Client: This site on an mCpol domain-containing protein from Actinomadura offers the edge of a beta strand, flanked by helices bearing both greasy and charged side chains. How does a minibinder satisfy that polar backbone and suit the mixed surface around it?

The target sequence is: MMYAHFDGDDIGPKLELMLLDDDDDSARSYSHSISQALAWVREYMTNKGATVVVAGGDDLVARWPSNFVTIDDIEYMRSGFFETCGRTLSVGVGSRASEAASNLRRAKLQGKNQIVSAVVSFNQG

The 84-residue starting binder is: EFERVYFTINREDKNTYRIIVEFEKDGKEREVEAELERDDGKVTLTIEIDEELRDLAPDIAEIVVEEVENLGKSISKVKVEFVQ

A model of the two together, with the target as the first chain:
Amino acid sequence: MMYAHFDGDDIGPKLELMLLDDDDDSARSYSHSISQALAWVREYMTNKGATVVVAGGDDLVARWPSNFVTIDDIEYMRSGFFETCGRTLSVGVGSRASEAASNLRRAKLQGKNQIVSAVVSFNQG
Amino acid sequence: EFERVYFTINREDKNTYRIIVEFEKDGKEREVEAELERDDGKVTLTIEIDEELRDLAPDIAEIVVEEVENLGKSISKVKVEFVQ
């Protein structure tokens, strides 16, 4: 069982700038585009046979059996997210939700706009 | 013996992923680069290993191959290249 945690990069800062500039129309359009991009990612994952565990305003947690979703699928979803809303998507991948979240945090700290996974070699007990 | 190995994966182009592999061995942090390249339907994994890590190459290759396959890539060929 594989897990992924997808999270939009710098969603808040861009929205904040639009609001500081009193550009309500752009802020509304941008917010809608984020929602559309995540909805598309969610539907793509479901169509691949993955289970969506959590769907937030700018993030998504999903799980799947081995080989249902591949690294090529993840890159396809990242590209579609970017094309839809103009922001990048960072991803953490692991064998558990906690590992996917930890790897996502690592991706964010390492510069965002990337996929991180990890293998734990020994003695998890 | 490896405790935790991190894979940072970036698409370099349509046919290529570049992977940074980070691990700790004997209290020392190490890094190797790997490349997945698709050419004419065949996937080649190339792992670039510093010469000083030559003795670890079989273990490194095994871990990298396993994770790449967990991410859904069927590898046609594995190459290990030693660099200075």

Consultant: All the structures here are computer models, and the effects on binding are predicted from them, not measured. The binder lays its first strand along the target's, with backbone hydrogen bonds from binder E3, V5, F7 and I9 to target S121, V119, S117 and I115, respectively. Its second strand and helix also reach the target, including the helical surface around target I71, D72 and E75.

Client: The first trial is F2->L. This binder loop residue only grazes target S121 and F122. What happens?

Consultant: It is predicted to be neutral, so the starting design remains the current lead. Leucine finds no lasting contact, and binder R11 loses its salt bridge to target D72. The aromatic ring apparently contributes little.

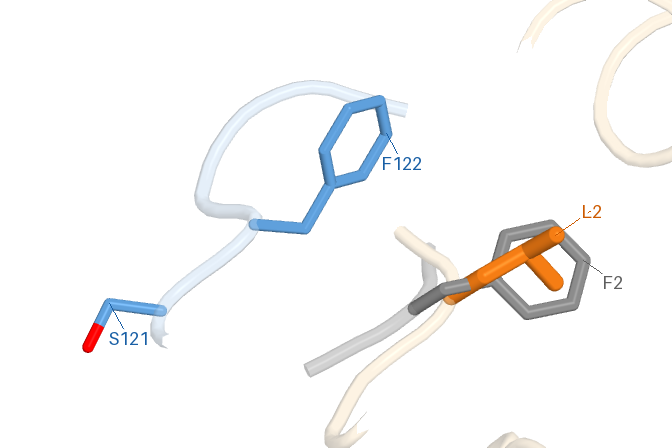
F2->L near target S121 and F122, with the old side chain gray, the new one orange and target residues blue. Only one of the repeated predictions is pictured each time, with dashes for its possible hydrogen bonds; a bond that most other predictions lack is treated as absent in the text.

Client: What about E22->G? That glutamate, on the binder's second strand, forms a salt bridge with target R106.

Consultant: It ranks about the same and is not kept. Glycine makes no steady contact. Elsewhere, the first strand loses some contacts with target A118 and V119, while the binder's helix gains some with V119 and F122. The salt bridge may be dispensable, or these shifts may offset its loss.

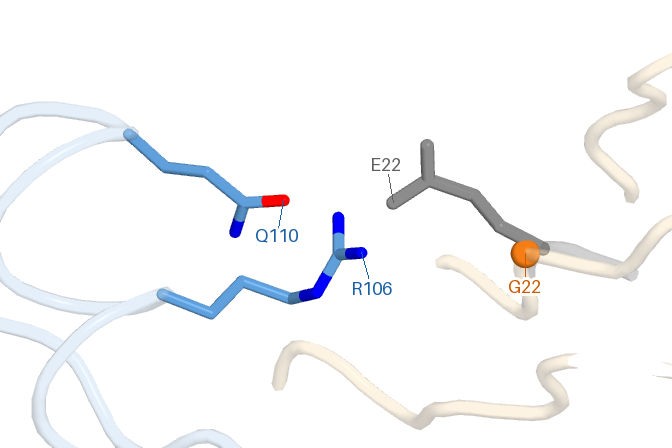
E22->G near target R106 and Q110.

Client: Try L71->I in the binder's helix. The leucine shares a backbone hydrogen bond with target I71, which happens to have the same number.

Consultant: This is expected to reduce affinity sharply. Isoleucine keeps the bond and rests against target I71, but binder Y17 loses its hydrogen bond to that residue's backbone, and binder R38 replaces R11 in pairing with target D72. Branching close to the backbone may distort the helix and its neighbors.

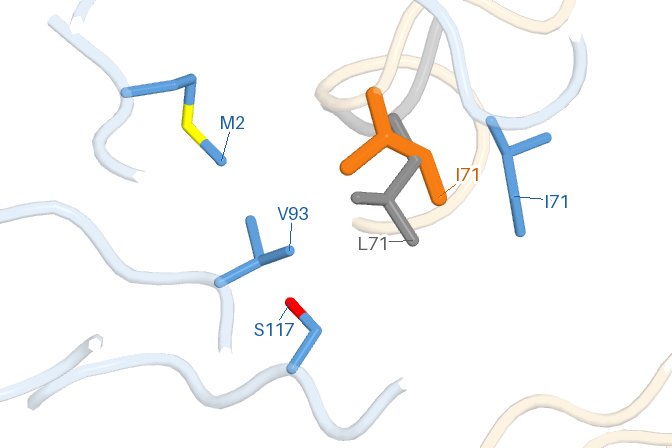
L71->I among target M2, I71, V93 and S117.

Client: And L71->T, replacing that same leucine bonded to target I71?

Consultant: It ranks far worse, and the complex cannot be modelled with confidence. Threonine branches like isoleucine and is also smaller and polar. Both results suggest that leucine's shape matters here.

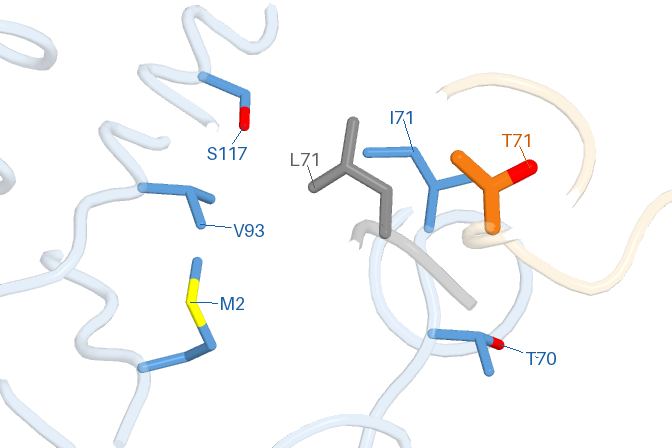
L71->T among target M2, T70, I71, V93 and S117.

Client: I9->K changes a first-strand residue that nestles against target I71 and I115 and bonds to the backbone of I115.

Consultant: The mutation is predicted to be strongly deleterious. No reliable binding arrangement emerges. Lysine probably brings a charge into a greasy patch, where shedding its water would be costly.

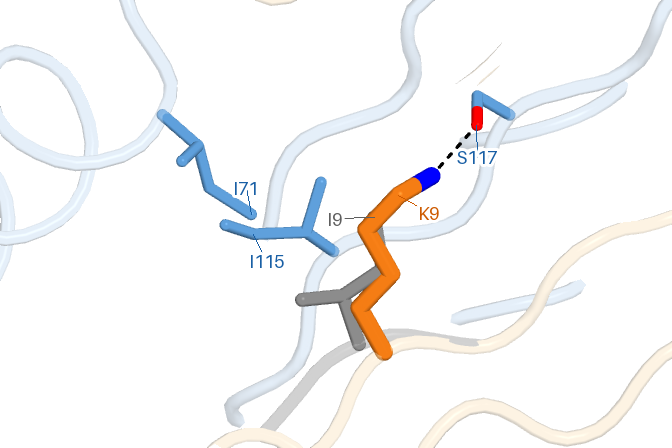
I9->K beside target I71, I115 and S117.

Client: What does F2->G do, given the phenylalanine's faint contact with target S121 and F122?

Consultant: It ranks better and becomes the current lead. Glycine only brushes target V120, S121 and N123, so the contacts do not explain the gain. Since leucine made no difference, extra backbone freedom or the absence of a bulky side chain may help.

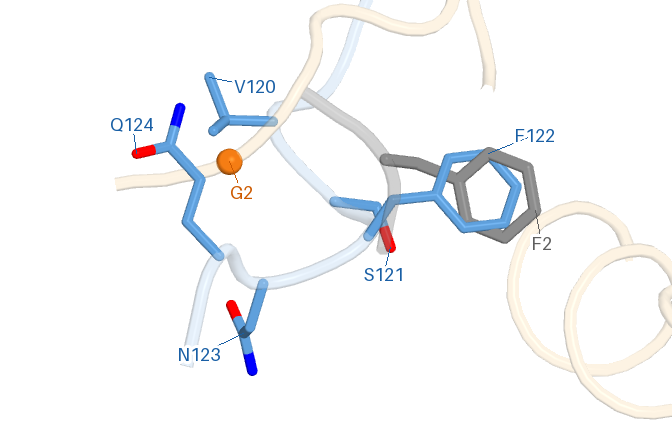
F2->G near target V120 through Q124, with the old binder laid onto the new pose.

Client: E1->Q removes a side-chain charge at the binder's tip, which hardly reaches target Q124.

Consultant: Predicted binding is essentially unchanged, and glutamate stays. Glutamine merely skims target N123 and Q124, so the charge seems unimportant.

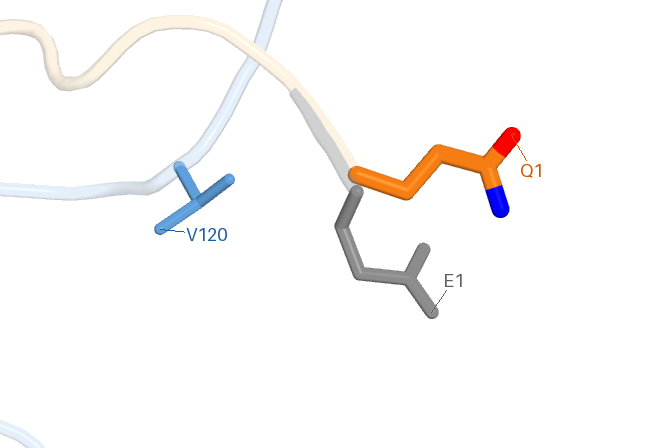
E1->Q near target V120.

Client: How about R11->W? In the current lead, this first-strand arginine leans against target E75.

Consultant: The swap is predicted to be neutral and is not adopted. Tryptophan leans on E75 too. The position probably has room for quite different side chains and does not depend on a positive charge.

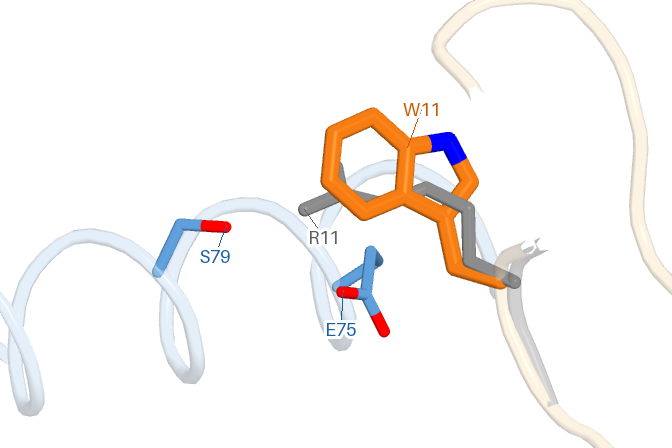
R11->W beside target E75 and S79.

Client: With E1->N, the glutamate that grazes target Q124 gives way to a shorter amide.

Consultant: That ranks level with the current lead, which stands. Asparagine just brushes target N123. As with glutamine, the tip seems too loosely engaged to matter.

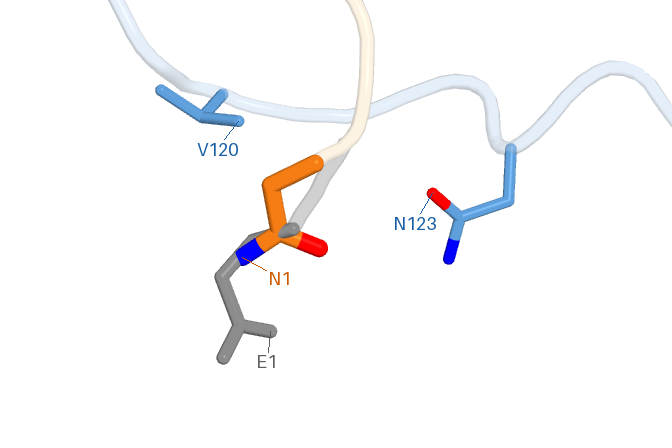
E1->N near target V120 and N123.

Client: Consider E22->A + E69->D. Binder E22 pairs with target R106, while E69, in the binder's helix, scarcely meets target N67.

Consultant: Together they leave expected affinity about where it was, and neither is kept. Alanine gives up the salt bridge and only grazes R106, while aspartate remains marginal at N67. Alongside the glycine result, this suggests that the bridge is optional, perhaps because water competes well for both charges.

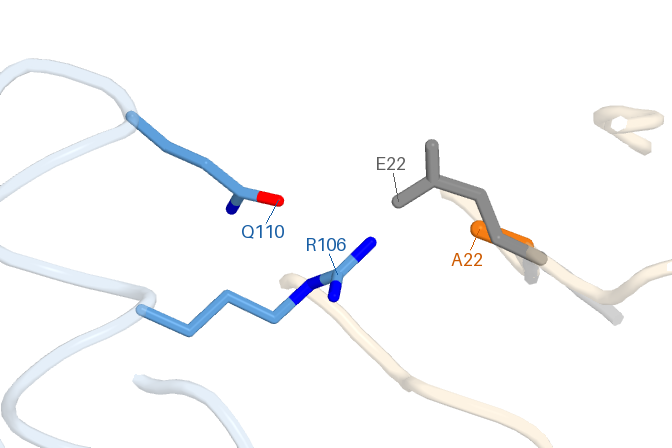
E22->A near target R106 and Q110.

Client: I63->V trims a residue of the binder's helix that rests on target S121. How does it fare?

Consultant: It is predicted to boost binding and joins F2->G in the current lead. Valine touches both S121 and target F122, and binder I60 also reaches F122. Removing one carbon may let the helix settle closer to that ring.

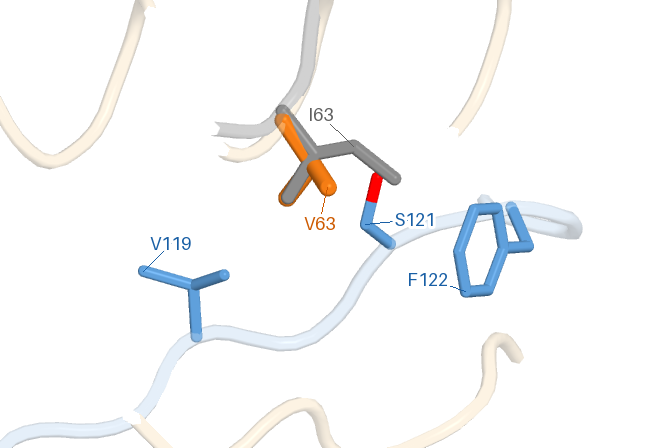
I63->V beside target V119, S121 and F122.

Client: Y17->F + F23->K alters the binder's second strand. Y17 lies against target I71 and E75 and hydrogen bonds to D72 and the backbone of I71. F23 contacts target F122.

Consultant: The pair ranks far worse. Phenylalanine at 17 still touches all those partners but loses the hydrogen bonds, and lysine at 23 only skims target G125. Binder V5 and D59 also leave target F122, and F7 loses its side-chain contact with target S117. Either the missing hydroxyl or the lost aromatic contact could be responsible, and this trial cannot separate them.

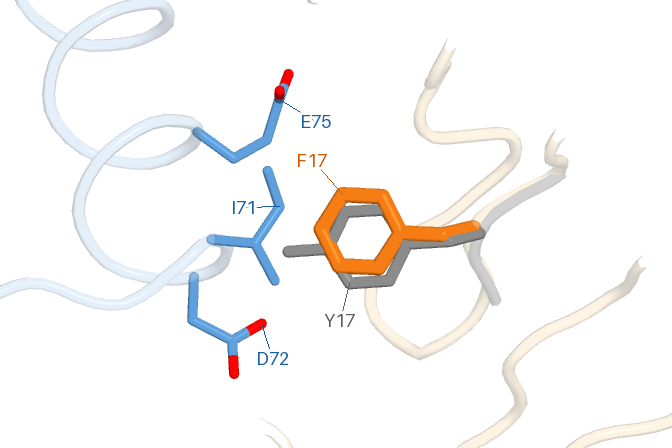
Y17->F beside target I71, D72 and E75.

Client: What about F7->R, midway along the binder's paired strand? The phenylalanine covers target S117 and bonds to its backbone.

Consultant: It is predicted to diminish binding greatly, and the models give no trustworthy placement. The ring likely shelters the strand pairing from water, a role poorly suited to a flexible, charged side chain.

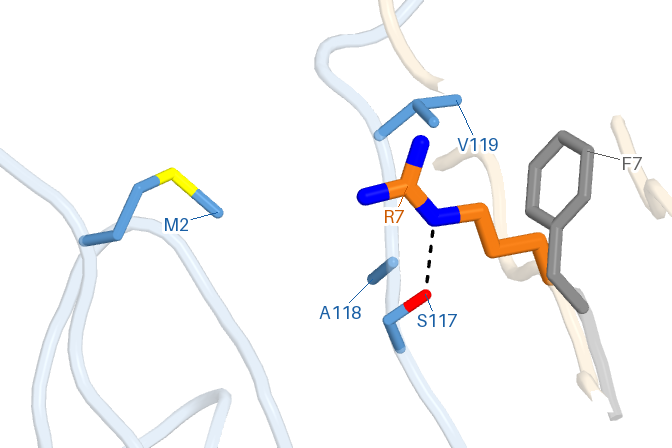
F7->R among target M2, S117, A118 and V119.

Client: E67->N shortens and neutralizes a glutamate in the binder's helix that hydrogen bonds to target S117.

Consultant: Expected affinity falls steeply. Asparagine still bonds to S117, but binder F7 and I9 lose their side-chain contacts with target S117 and I115. A hydrogen bond alone appears insufficient, and glutamate's reach or charge may keep the surrounding residues seated.

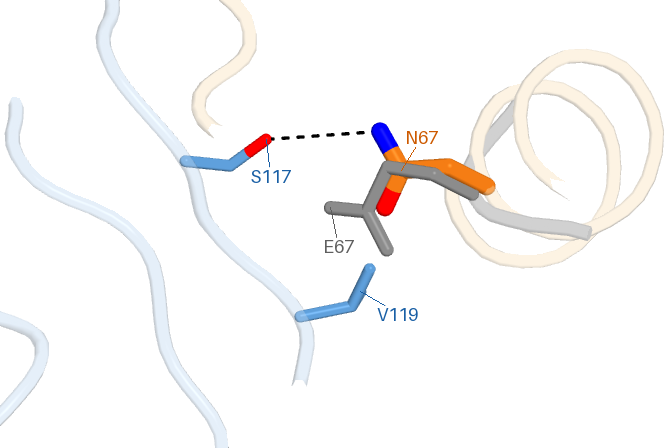
E67->N beside target S117 and V119.

Client: And E67->A, which leaves no side-chain group for that bond to target S117?

Consultant: It too ranks far below the current lead. Alanine only grazes target V119. The same F7 and I9 contacts disappear, F7 now touches V119, and binder V5 leaves target F122. The shared losses support the idea that glutamate helps position the neighboring strand.

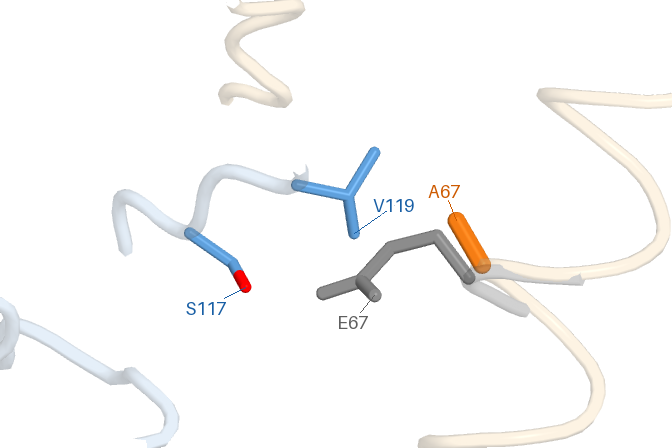
E67->A beside target S117 and V119.

Client: Take E3->V + R11->K, at opposite ends of the binder's first strand. E3 bonds to the backbone of target S121. R11 lies against target E75 and, in this model, forms a salt bridge with D72.

Consultant: The combination is expected to enhance affinity, and both mutations enter the current lead. Valine keeps the backbone bond and adds contact with target Q124. Lysine stays against E75 without the salt bridge, and binder I60 loses touch with target F122. Valine's preference for strands could help, but neither mutation is tested alone, so the credit belongs to the pair.

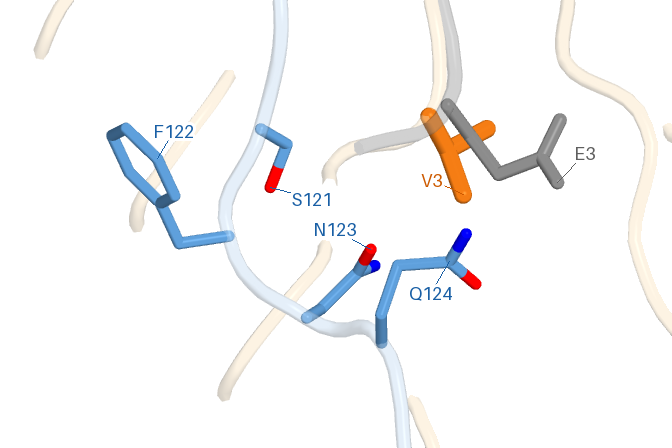
E3->V near target S121, F122, N123 and Q124.

Client: What of F7->N + D59->W? Binder F7 covers target S117 and pairs with its backbone, while D59, in the binder's helix, has no steady partner in the current lead.

Consultant: The pair is predicted to be highly deleterious. Asparagine retains the backbone bond but loses the side-chain contact. Tryptophan hydrogen bonds to target S121 and lies against S121, N123 and Q124, while binder V63 loses S121. Losing the ring at 7 is a plausible cause, given the arginine result, but tryptophan could also be crowding the helix away.

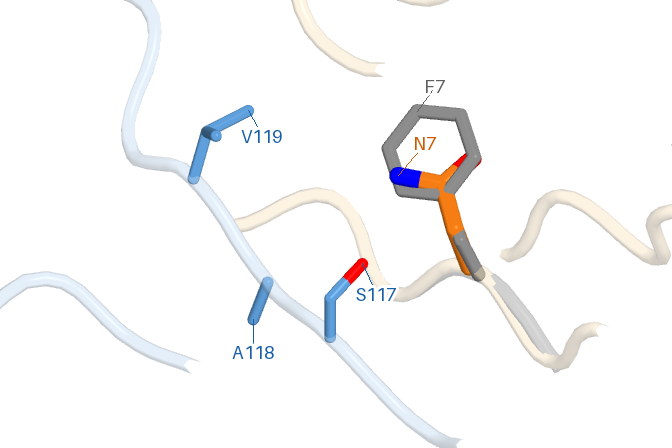
F7->N beside target S117, A118 and V119.

Client: How does T8->F + L71->N fare? T8, on the binder's first strand, hydrogen bonds to target Q110 and touches Q114 and V116. Binder L71 rests against target I71 and bonds to its backbone.

Consultant: It ranks much worse, with no dependable model of the complex. Phenylalanine cannot supply threonine's hydroxyl and may be too large, while asparagine removes leucine's greasy surface. The other substitutions at 71 make that change suspect, but the effect of T8->F remains unresolved.

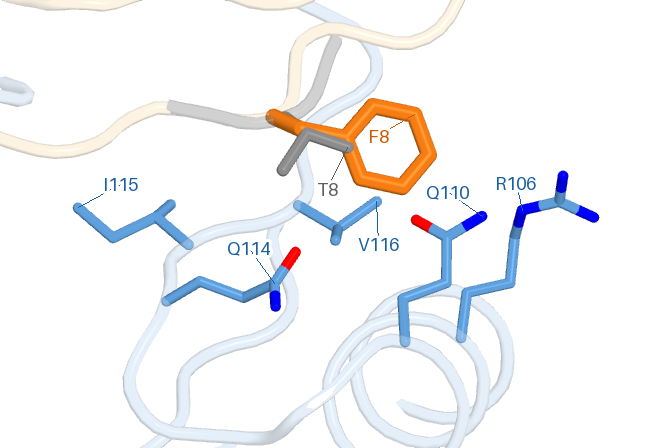
T8->F among target R106, Q110, Q114, I115 and V116.

Client: Which design comes out best overall?

Consultant: The one carrying F2->G + E3->V + R11->K + I63->V. It ranks far better than the start and has a confidently predicted interface.

Its sequence is: EGVRVYFTINKEDKNTYRIIVEFEKDGKEREVEAELERDDGKVTLTIEIDEELRDLAPDIAEVVVEEVENLGKSISKVKVEFVQ

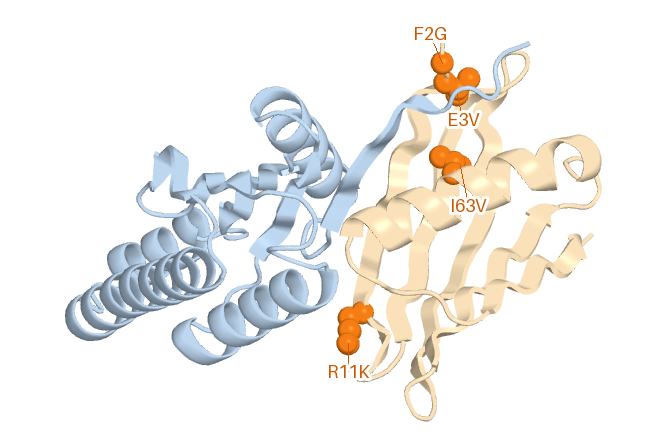
The final complex, with the target pale blue, the binder pale orange and side chains that differ from the start shown as orange spheres.

Client: So what does this target want from a binder?

Consultant: The predictions favor a strand paired with target I115 through S121, using the backbone at binder positions 3, 5, 7 and 9. They favor phenylalanine at 7 over target S117, hydrophobic isoleucine at 9 against target I71 and I115, and a helix supplying glutamate at 67 and leucine at 71. Binder T8, Y17 and F23 are sensible to retain, though the evidence for each comes only from paired mutations.

The predicted gains lie toward the edges: glycine at 2, the smaller valine at 63, and valine at 3 together with lysine at 11. Binder positions 1, 11 and 22 appear tolerant, and the salt bridges from 11 and 22 look optional. The changes to avoid are positive charges at 7 or 9, shorter neutral residues at 67, and beta-branched or polar replacements at 71, even where the original hydrogen bond survives.